The target is a bacterial carrier domain-containing protein.

Target sequence: MSTRDTLRTFIVDTFFVDDFADDDSFLRKGLIDSTGMMELVAFIETEFHIKLDDKELVPENLDSLSRVVAFVDRKQSLAKAS

Starting minibinder: SPLTPEETQFLLLYIAVSIIRDPGKVDDLSDDIAEFARAMGLDVEAVIRMFKAFAAYAKDPGALDELERIARENPELEGLRRTLVRMFIKLQ

Predicted structure:
């Protein structure tokens, strides 16, 4: 299962949303509220076995499906290189 | 430049996660907390007190009374109080 499909399934099933594009902002579109973003962070850490640094919690990394996918892929690539 | 609404909500996420993971960090986050308070149009000193009470709650979840007292004294902070407690619960 791809990173995108895993994340999309979690978002759909957890927040009961299914009509959004990969680049739709989670917060601007009201797809996920700030407490839901916390739940997404916890899911990412558990599912992909990565640790999100507190300073990585920024819209550029997390405020859309495409941004989260790119961020997770980067973190996993860095973990393999170390 | 001023924070966007999204940047403001992610600043809240950063502050809350930092405190949940390490409550002693709250004393190092004063500038971030003040920036969040200003972006939300909230009283800076009241918001700082709320995050300090949240740090105490994160150390000892039985210590909810101080959070509740600050929200009673500052009704505009009730939404923040509820959000912080929900974030703590979801990160457990």
């Amino acid at each position: 299962m791809s990173t995108r499909d895993t994340l999309r399934t979690f978002i759909v099933d957890t927040f009961f949303v299914d009509d959004f594009a990969d680049d739709d902002s989670f917060l601007r579109k009201g797809l996920i509220d700030s407490t839901g973003m916390m739940e997404l962070v916890a899911f990412i850490e558990t599912e992909f076995h990565i640790k999100l640094d507190d300073k990585e919690l920024v819209p550029e990394n997390l405020d859309s499906l495409s941004r989260v996918v790119a961020f997770v892929d980067r973190k996993q690539s860095l973990a393999k290189a170390s | 430049s001023p924070l966007t609404p999204e940047e403001t909500q992610f600043l809240l996420l950063y502050i809350a996660v930092s405190i949940i993971r390490d409550p002693g960090k709250v004393d190092d986050l004063s500038d971030d907390i003040a920036e969040f308070a200003r972006a939300m149009g909230l009283d800076v000193e009241a918001v700082i007190r709320m995050f300090k009470a949240f740090a105490a709650y994160a150390k000892d979840p039985g210590a909810l009374d101080e959070l509740e007292r600050i929200a009673r004294e500052n009704p505009e902070l009730e939404g923040l109080r509820r959000t912080l407690v929900r974030m703590f619960i979801k990160l457990q």

Nothing here is measured in an assay: all structures and effects on binding are computed predictions.

## Trial 1: Leu91→Tyr

Binder Leu91, in helix 5, rests against target Met38. What does Leu91→Tyr do?

Predicted binding is about the same, so the starting design remains the incumbent, the best so far. Tyrosine keeps Met38, reaches target Ala42 and hydrogen-bonds to target Glu45, but the added contacts bring no clear benefit.

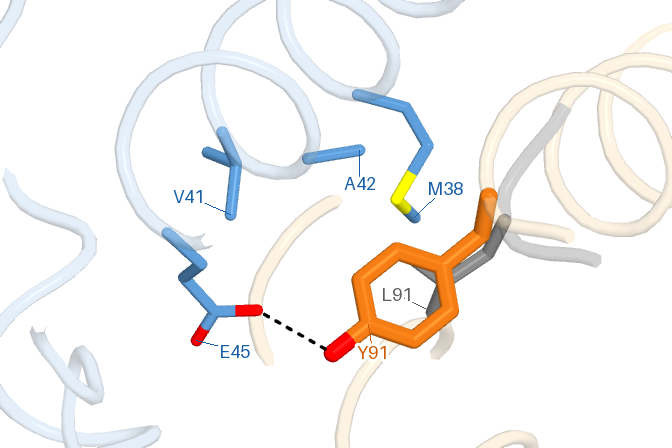
Leu91→Tyr, with the old side chain gray, the new one orange, and target Met38, Val41, Ala42 and Glu45 blue. These views use one predicted model apiece and draw its polar contacts as dashes; the description keeps to bonds found in a majority of the models.

## Trial 2: Leu91→Trp

How does Leu91→Trp fare, with a double ring replacing the leucine on target Met38?

The design is predicted to bind about as well as the incumbent, which stays. Tryptophan touches target Met38 and Val41, suggesting that there is room for bulk here but little reward.

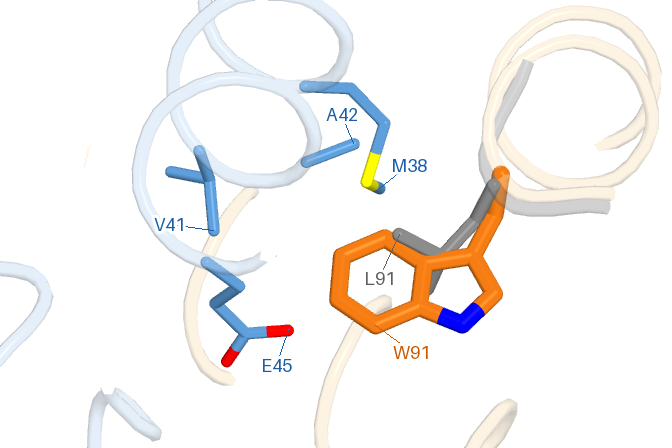
Leu91→Trp beside target Met38, Val41, Ala42 and Glu45.

## Trial 3: Leu91→Asn

What if Leu91→Asn makes that same neighbor of target Met38 small and polar?

Predicted stability hardly moves, and the edit is dropped. Asparagine still meets Met38, though binder Met87 loses target Ser34. Position 91 appears to tolerate very different side chains.

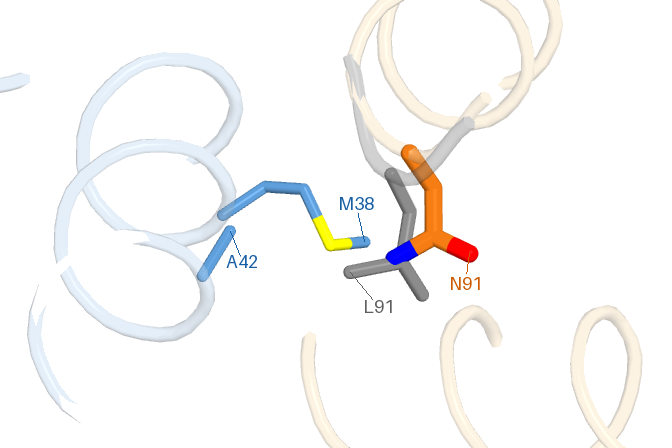
Leu91→Asn with target Met38 and Ala42.

## Trial 4: Ser18→Pro

Binder Ser18, in helix 1, hydrogen-bonds to target Asp54. What follows from Ser18→Pro?

The edit is predicted to destabilize the complex greatly. Proline touches Asp54 but cannot donate a hydrogen bond, and binder Leu13 shifts from target Leu57 to Ser34. The lost bond and proline's tendency to distort helices may both contribute.

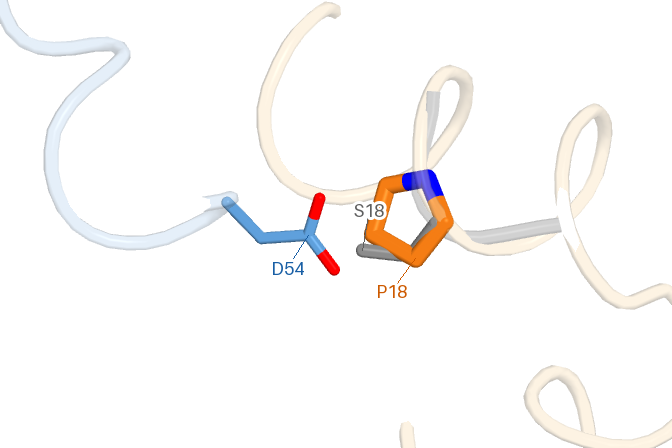
Ser18→Pro next to target Asp54.

## Trial 5: Ser18→Tyr + Thr83→His

While binder Ser18 bonds to target Asp54, binder Thr83 only grazes target Ser34 and Thr35. What comes of Ser18→Tyr + Thr83→His?

This variant is predicted to bind far worse. His83 stays peripheral, Tyr18 meets Asp54 without the hydrogen bond, and binder Lys25 loses its salt bridge to Asp54. Disruption around that aspartate is a plausible cause, though neither edit is tested alone.

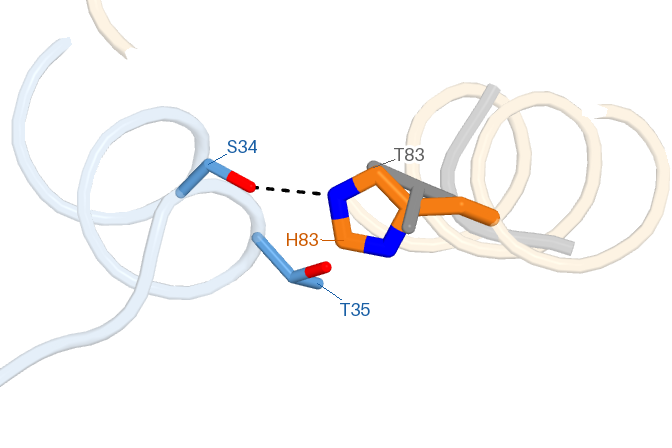
Thr83→His near target Ser34 and Thr35.

## Trial 6: Val17→Met

In helix 1, binder Val17 lies against target Met38 and Leu57. Does Val17→Met change anything?

Predicted binding is essentially unchanged, and valine stays. Methionine keeps those contacts and extends to target Val41, so either nonpolar side chain seems adequate for this hydrophobic patch.

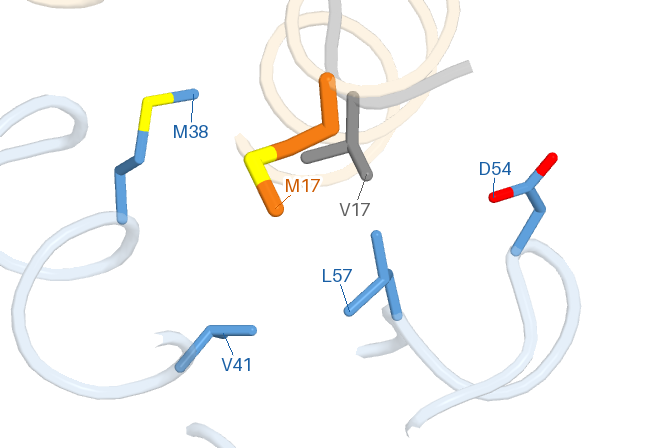
Val17→Met among target Met38, Val41, Asp54 and Leu57.

## Trial 7: Ala16→Lys

Binder Ala16, also in helix 1, scarcely reaches target Met38. What is the effect of Ala16→Lys?

A large destabilization is predicted. Lysine hydrogen-bonds to target Ser34, while binder Lys90 loses target Thr35. These contacts do not explain so large a loss; perhaps a long, charged side chain fits poorly beside the hydrophobic patch.

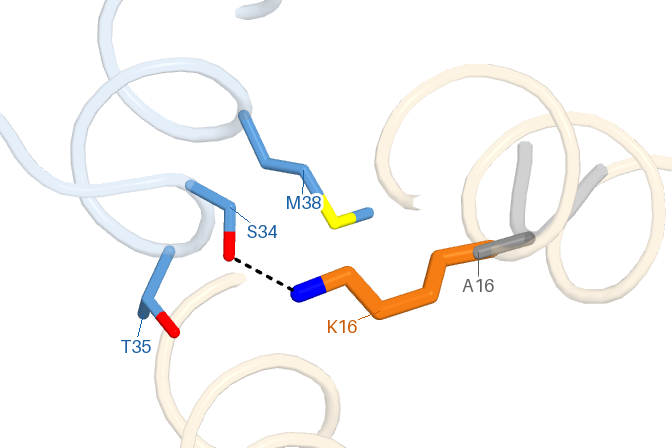
Ala16→Lys with target Ser34, Thr35 and Met38.

## Trial 8: Phe10→Leu

Binder Phe10, in helix 1, nestles among target Leu27, Met37, Leu57, Val58, Pro59, Leu62 and Asp63. How does Phe10→Leu compare?

It is predicted to bind far worse. Leucine no longer reaches Leu62 or Asp63, and binder Tyr14 loses target Lys55. The smaller side chain probably underfills this mostly hydrophobic pocket.

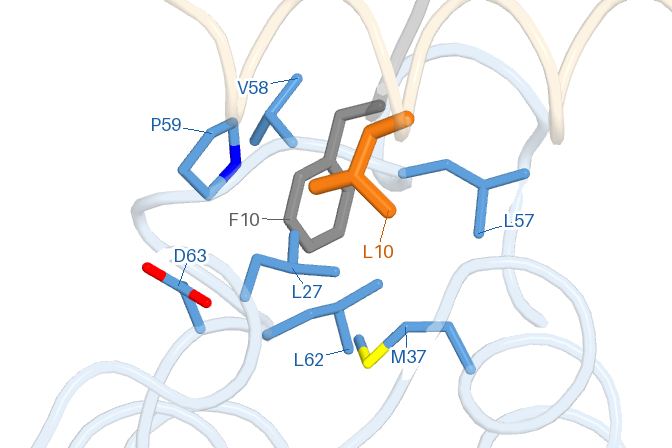
Phe10→Leu amid target Leu27, Met37, Leu57, Val58, Pro59, Leu62 and Asp63.

## Trial 9: Phe10→Trp + Leu91→Met

With binder Phe10 in that pocket and Leu91 on target Met38, what does Phe10→Trp + Leu91→Met do?

The pair is predicted to destabilize the complex. Both new residues keep their predecessors' partners, though binder Tyr14 loses target Lys55. Given the tolerance at position 91, an awkward tryptophan fit is the likelier cause, but this trial does not isolate it.

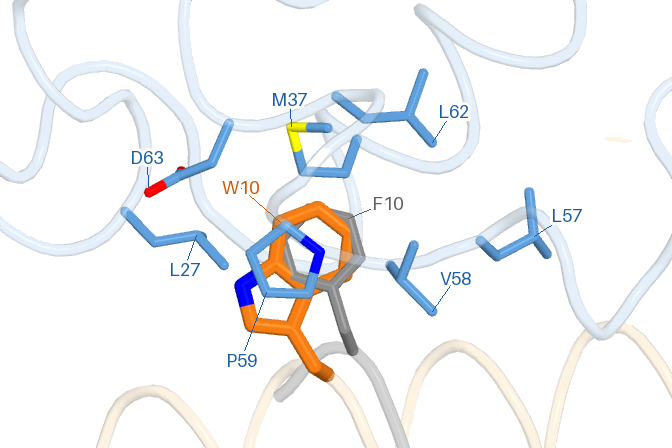
Phe10→Trp amid target Leu27, Met37, Leu57, Val58, Pro59, Leu62 and Asp63.

## Trial 10: Phe10→Ile + Ser18→Val

Phe10→Ile + Ser18→Val replaces the binder's pocket-filling ring and its hydroxyl bonded to target Asp54. What results?

The design is predicted to bind worse. Ile10 retains only target Leu27, Val58 and Pro59. Val18 touches Asp54 without hydrogen bonding, and the salt bridge from binder Lys25 disappears. An emptier pocket, lost polar contacts or both could be responsible.

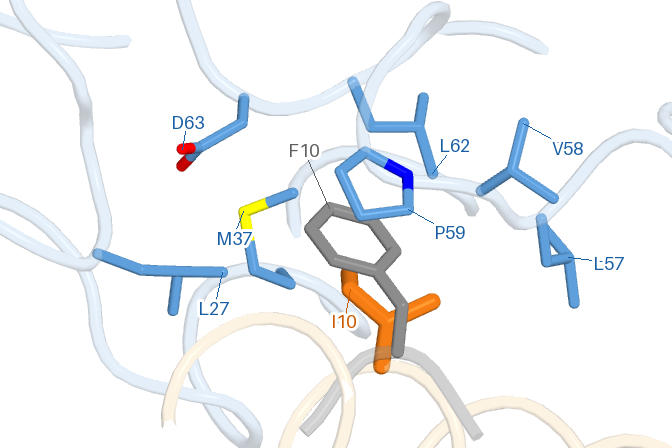
Phe10→Ile with target Leu27, Met37, Leu57, Val58, Pro59, Leu62 and Asp63.

## Trial 11: Glu6→Phe + Glu7→Ser

Early in helix 1, binder Glu6 forms a salt bridge with target Arg28, and binder Glu7 brushes target Pro59. How does Glu6→Phe + Glu7→Ser fare?

Together they are predicted to destabilize the complex. Phe6 lies against target Leu27, Arg28, Pro59 and Asp63, while Ser7 makes no lasting contact. The new packing may not repay the lost salt bridge, although either edit could contribute.

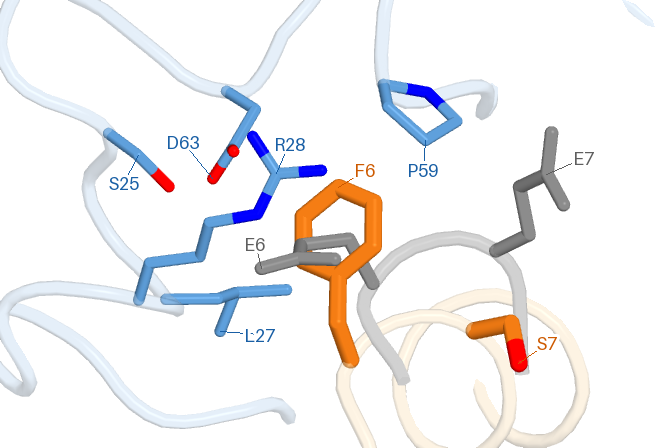
Glu6→Phe + Glu7→Ser near target Ser25, Leu27, Arg28, Pro59 and Asp63.

## Trial 12: Arg86→Gly + Leu91→Tyr

In helix 5, binder Arg86 leans on target Thr35, and binder Leu91 on target Met38. What happens with Arg86→Gly + Leu91→Tyr?

This design is predicted to bind better and becomes the incumbent. Gly86 hardly meets Thr35, and Tyr91 stays on Met38, so the contacts do not explain the gain. Since Leu91→Tyr alone is neutral, replacing the arginine probably matters, by itself or together with the tyrosine.

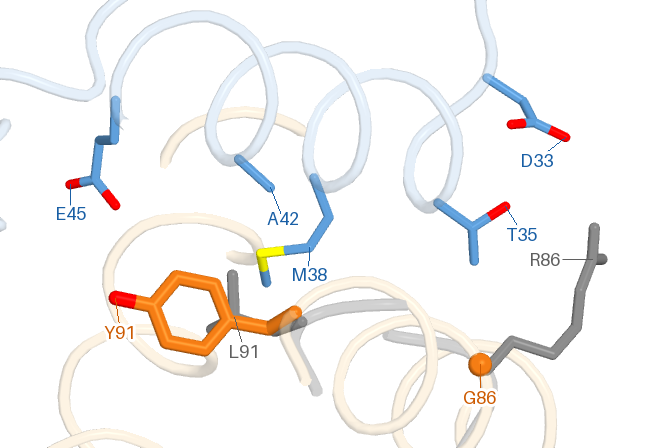
Arg86→Gly + Leu91→Tyr with target Asp33, Thr35, Met38, Ala42 and Glu45.

## Trial 13: Lys90→Arg

The incumbent's Lys90, in helix 5, touches target Met38 and forms a salt bridge with target Glu39. What does Lys90→Arg do?

It is predicted to bind worse, so lysine stays. Arginine preserves the salt bridge but trades Met38 for target Thr35, suggesting that shape matters here as well as charge.

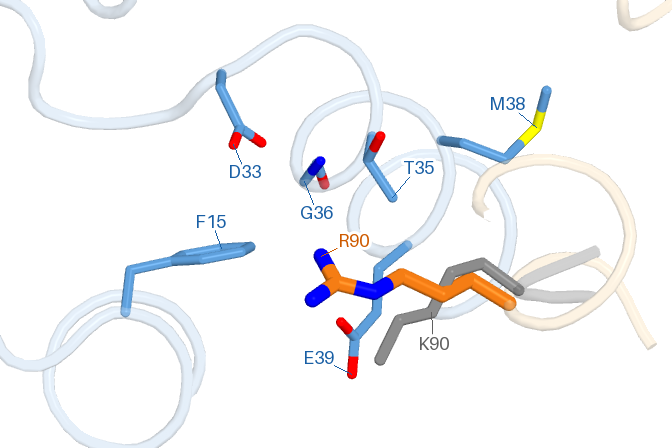
Lys90→Arg near target residues including Thr35, Met38 and Glu39.

## Trial 14: Met40→Glu

Binder Met40, in helix 2, has no persistent contact with the target. What is the effect of Met40→Glu?

The edit is predicted to stabilize the complex and is carried forward. Glu40 has no regular target partner either, so contacts offer no explanation. An effect on the binder's fold or overall charge is possible.

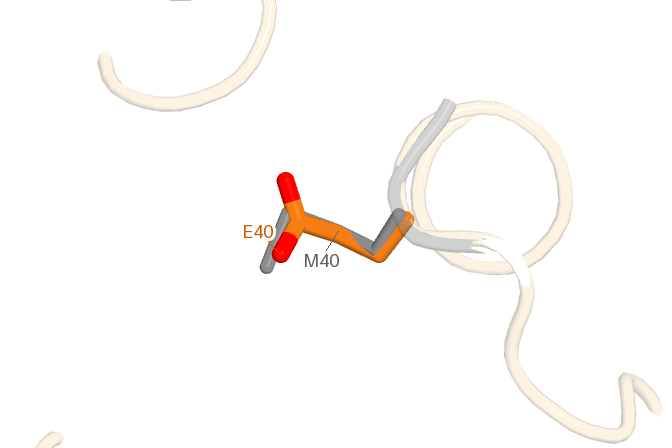
Met40→Glu, with no target residue near enough to draw.

## Trial 15: Tyr14→Arg

In helix 1 of the incumbent, Tyr14 rests on target Asp54. How does Tyr14→Arg compare?

The variant is predicted to bind better and takes over as incumbent. Arginine contacts target Asp54 and Leu57 and hydrogen-bonds to the Leu57 backbone. That bond, along with positive charge near the aspartate, probably helps.

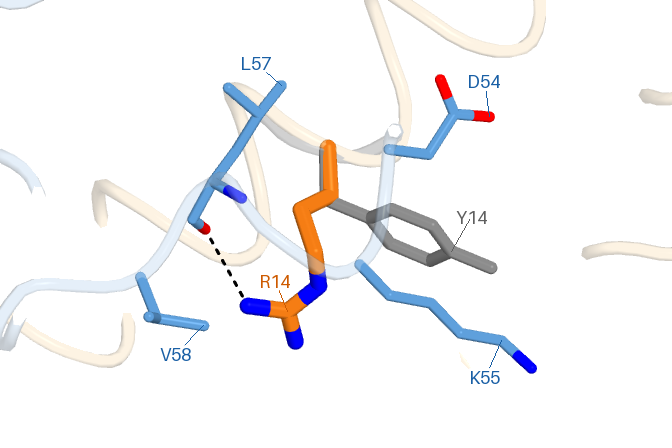
Tyr14→Arg beside target Asp54, Lys55, Leu57 and Val58.

## Trial 16: Arg14→Phe + Leu67→Ala

Binder Arg14 engages target Asp54 and Leu57, whereas binder Leu67, in helix 4, makes no sustained target contact. What comes of Arg14→Phe + Leu67→Ala?

The pair is predicted to destabilize the complex greatly and is discarded. Phe14 touches target Asp54 and Lys55 but lacks the backbone hydrogen bond, and binder Tyr91 loses its bond to target Glu45. Ala67 might also loosen the binder's fold, so the blame cannot be assigned.

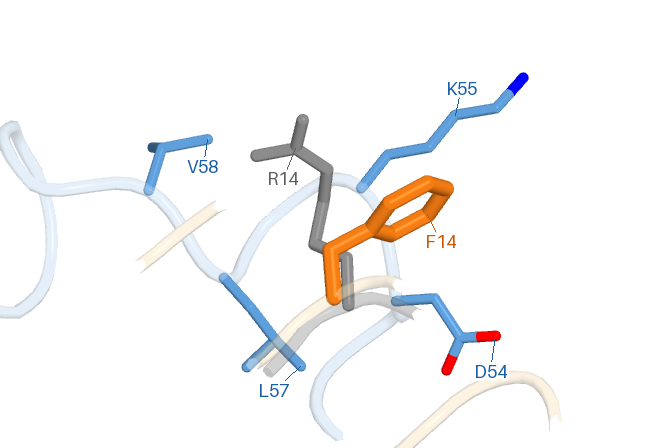
Arg14→Phe beside target Asp54, Lys55, Leu57 and Val58.

## What the target wants

The best design carries Tyr14→Arg + Met40→Glu + Arg86→Gly + Leu91→Tyr. It is predicted to bind far better than the start, with a confidently modelled interface.

Final sequence: SPLTPEETQFLLLRIAVSIIRDPGKVDDLSDDIAEFARAEGLDVEAVIRMFKAFAAYAKDPGALDELERIARENPELEGLRRTLVGMFIKYQ

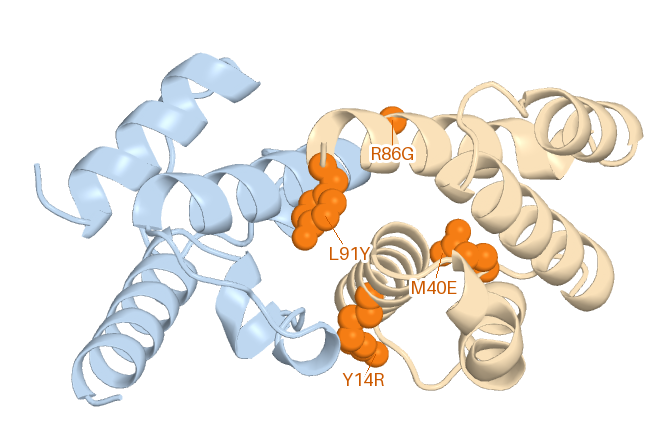
The final complex, with the target pale blue, the binder pale orange and side chains that differ from the start as orange spheres.

The predictions favor an interface carried by binder helices 1 and 5. At its hydrophobic center, phenylalanine at position 10 fills the pocket reaching target Leu62, while nonpolar Leu13, Val17 and Met87 cover target Met38.

Around that center they favor matched polar groups: Glu6 for target Arg28, Arg14 for the target's Leu57 backbone, Ser18 for target Asp54, and Lys90 for target Glu39. Binder Arg21, never edited, pairs with target Glu45 and Asp54. Position 91 is permissive, and binder Glu40 and Gly86 (alongside Tyr91) are favored for unclear reasons.

The predictions argue against resizing Phe10, placing lysine at 16 or arginine at 90, and edits that give up the polar bonds at 6, 14 or 18, though much of that evidence comes from paired edits.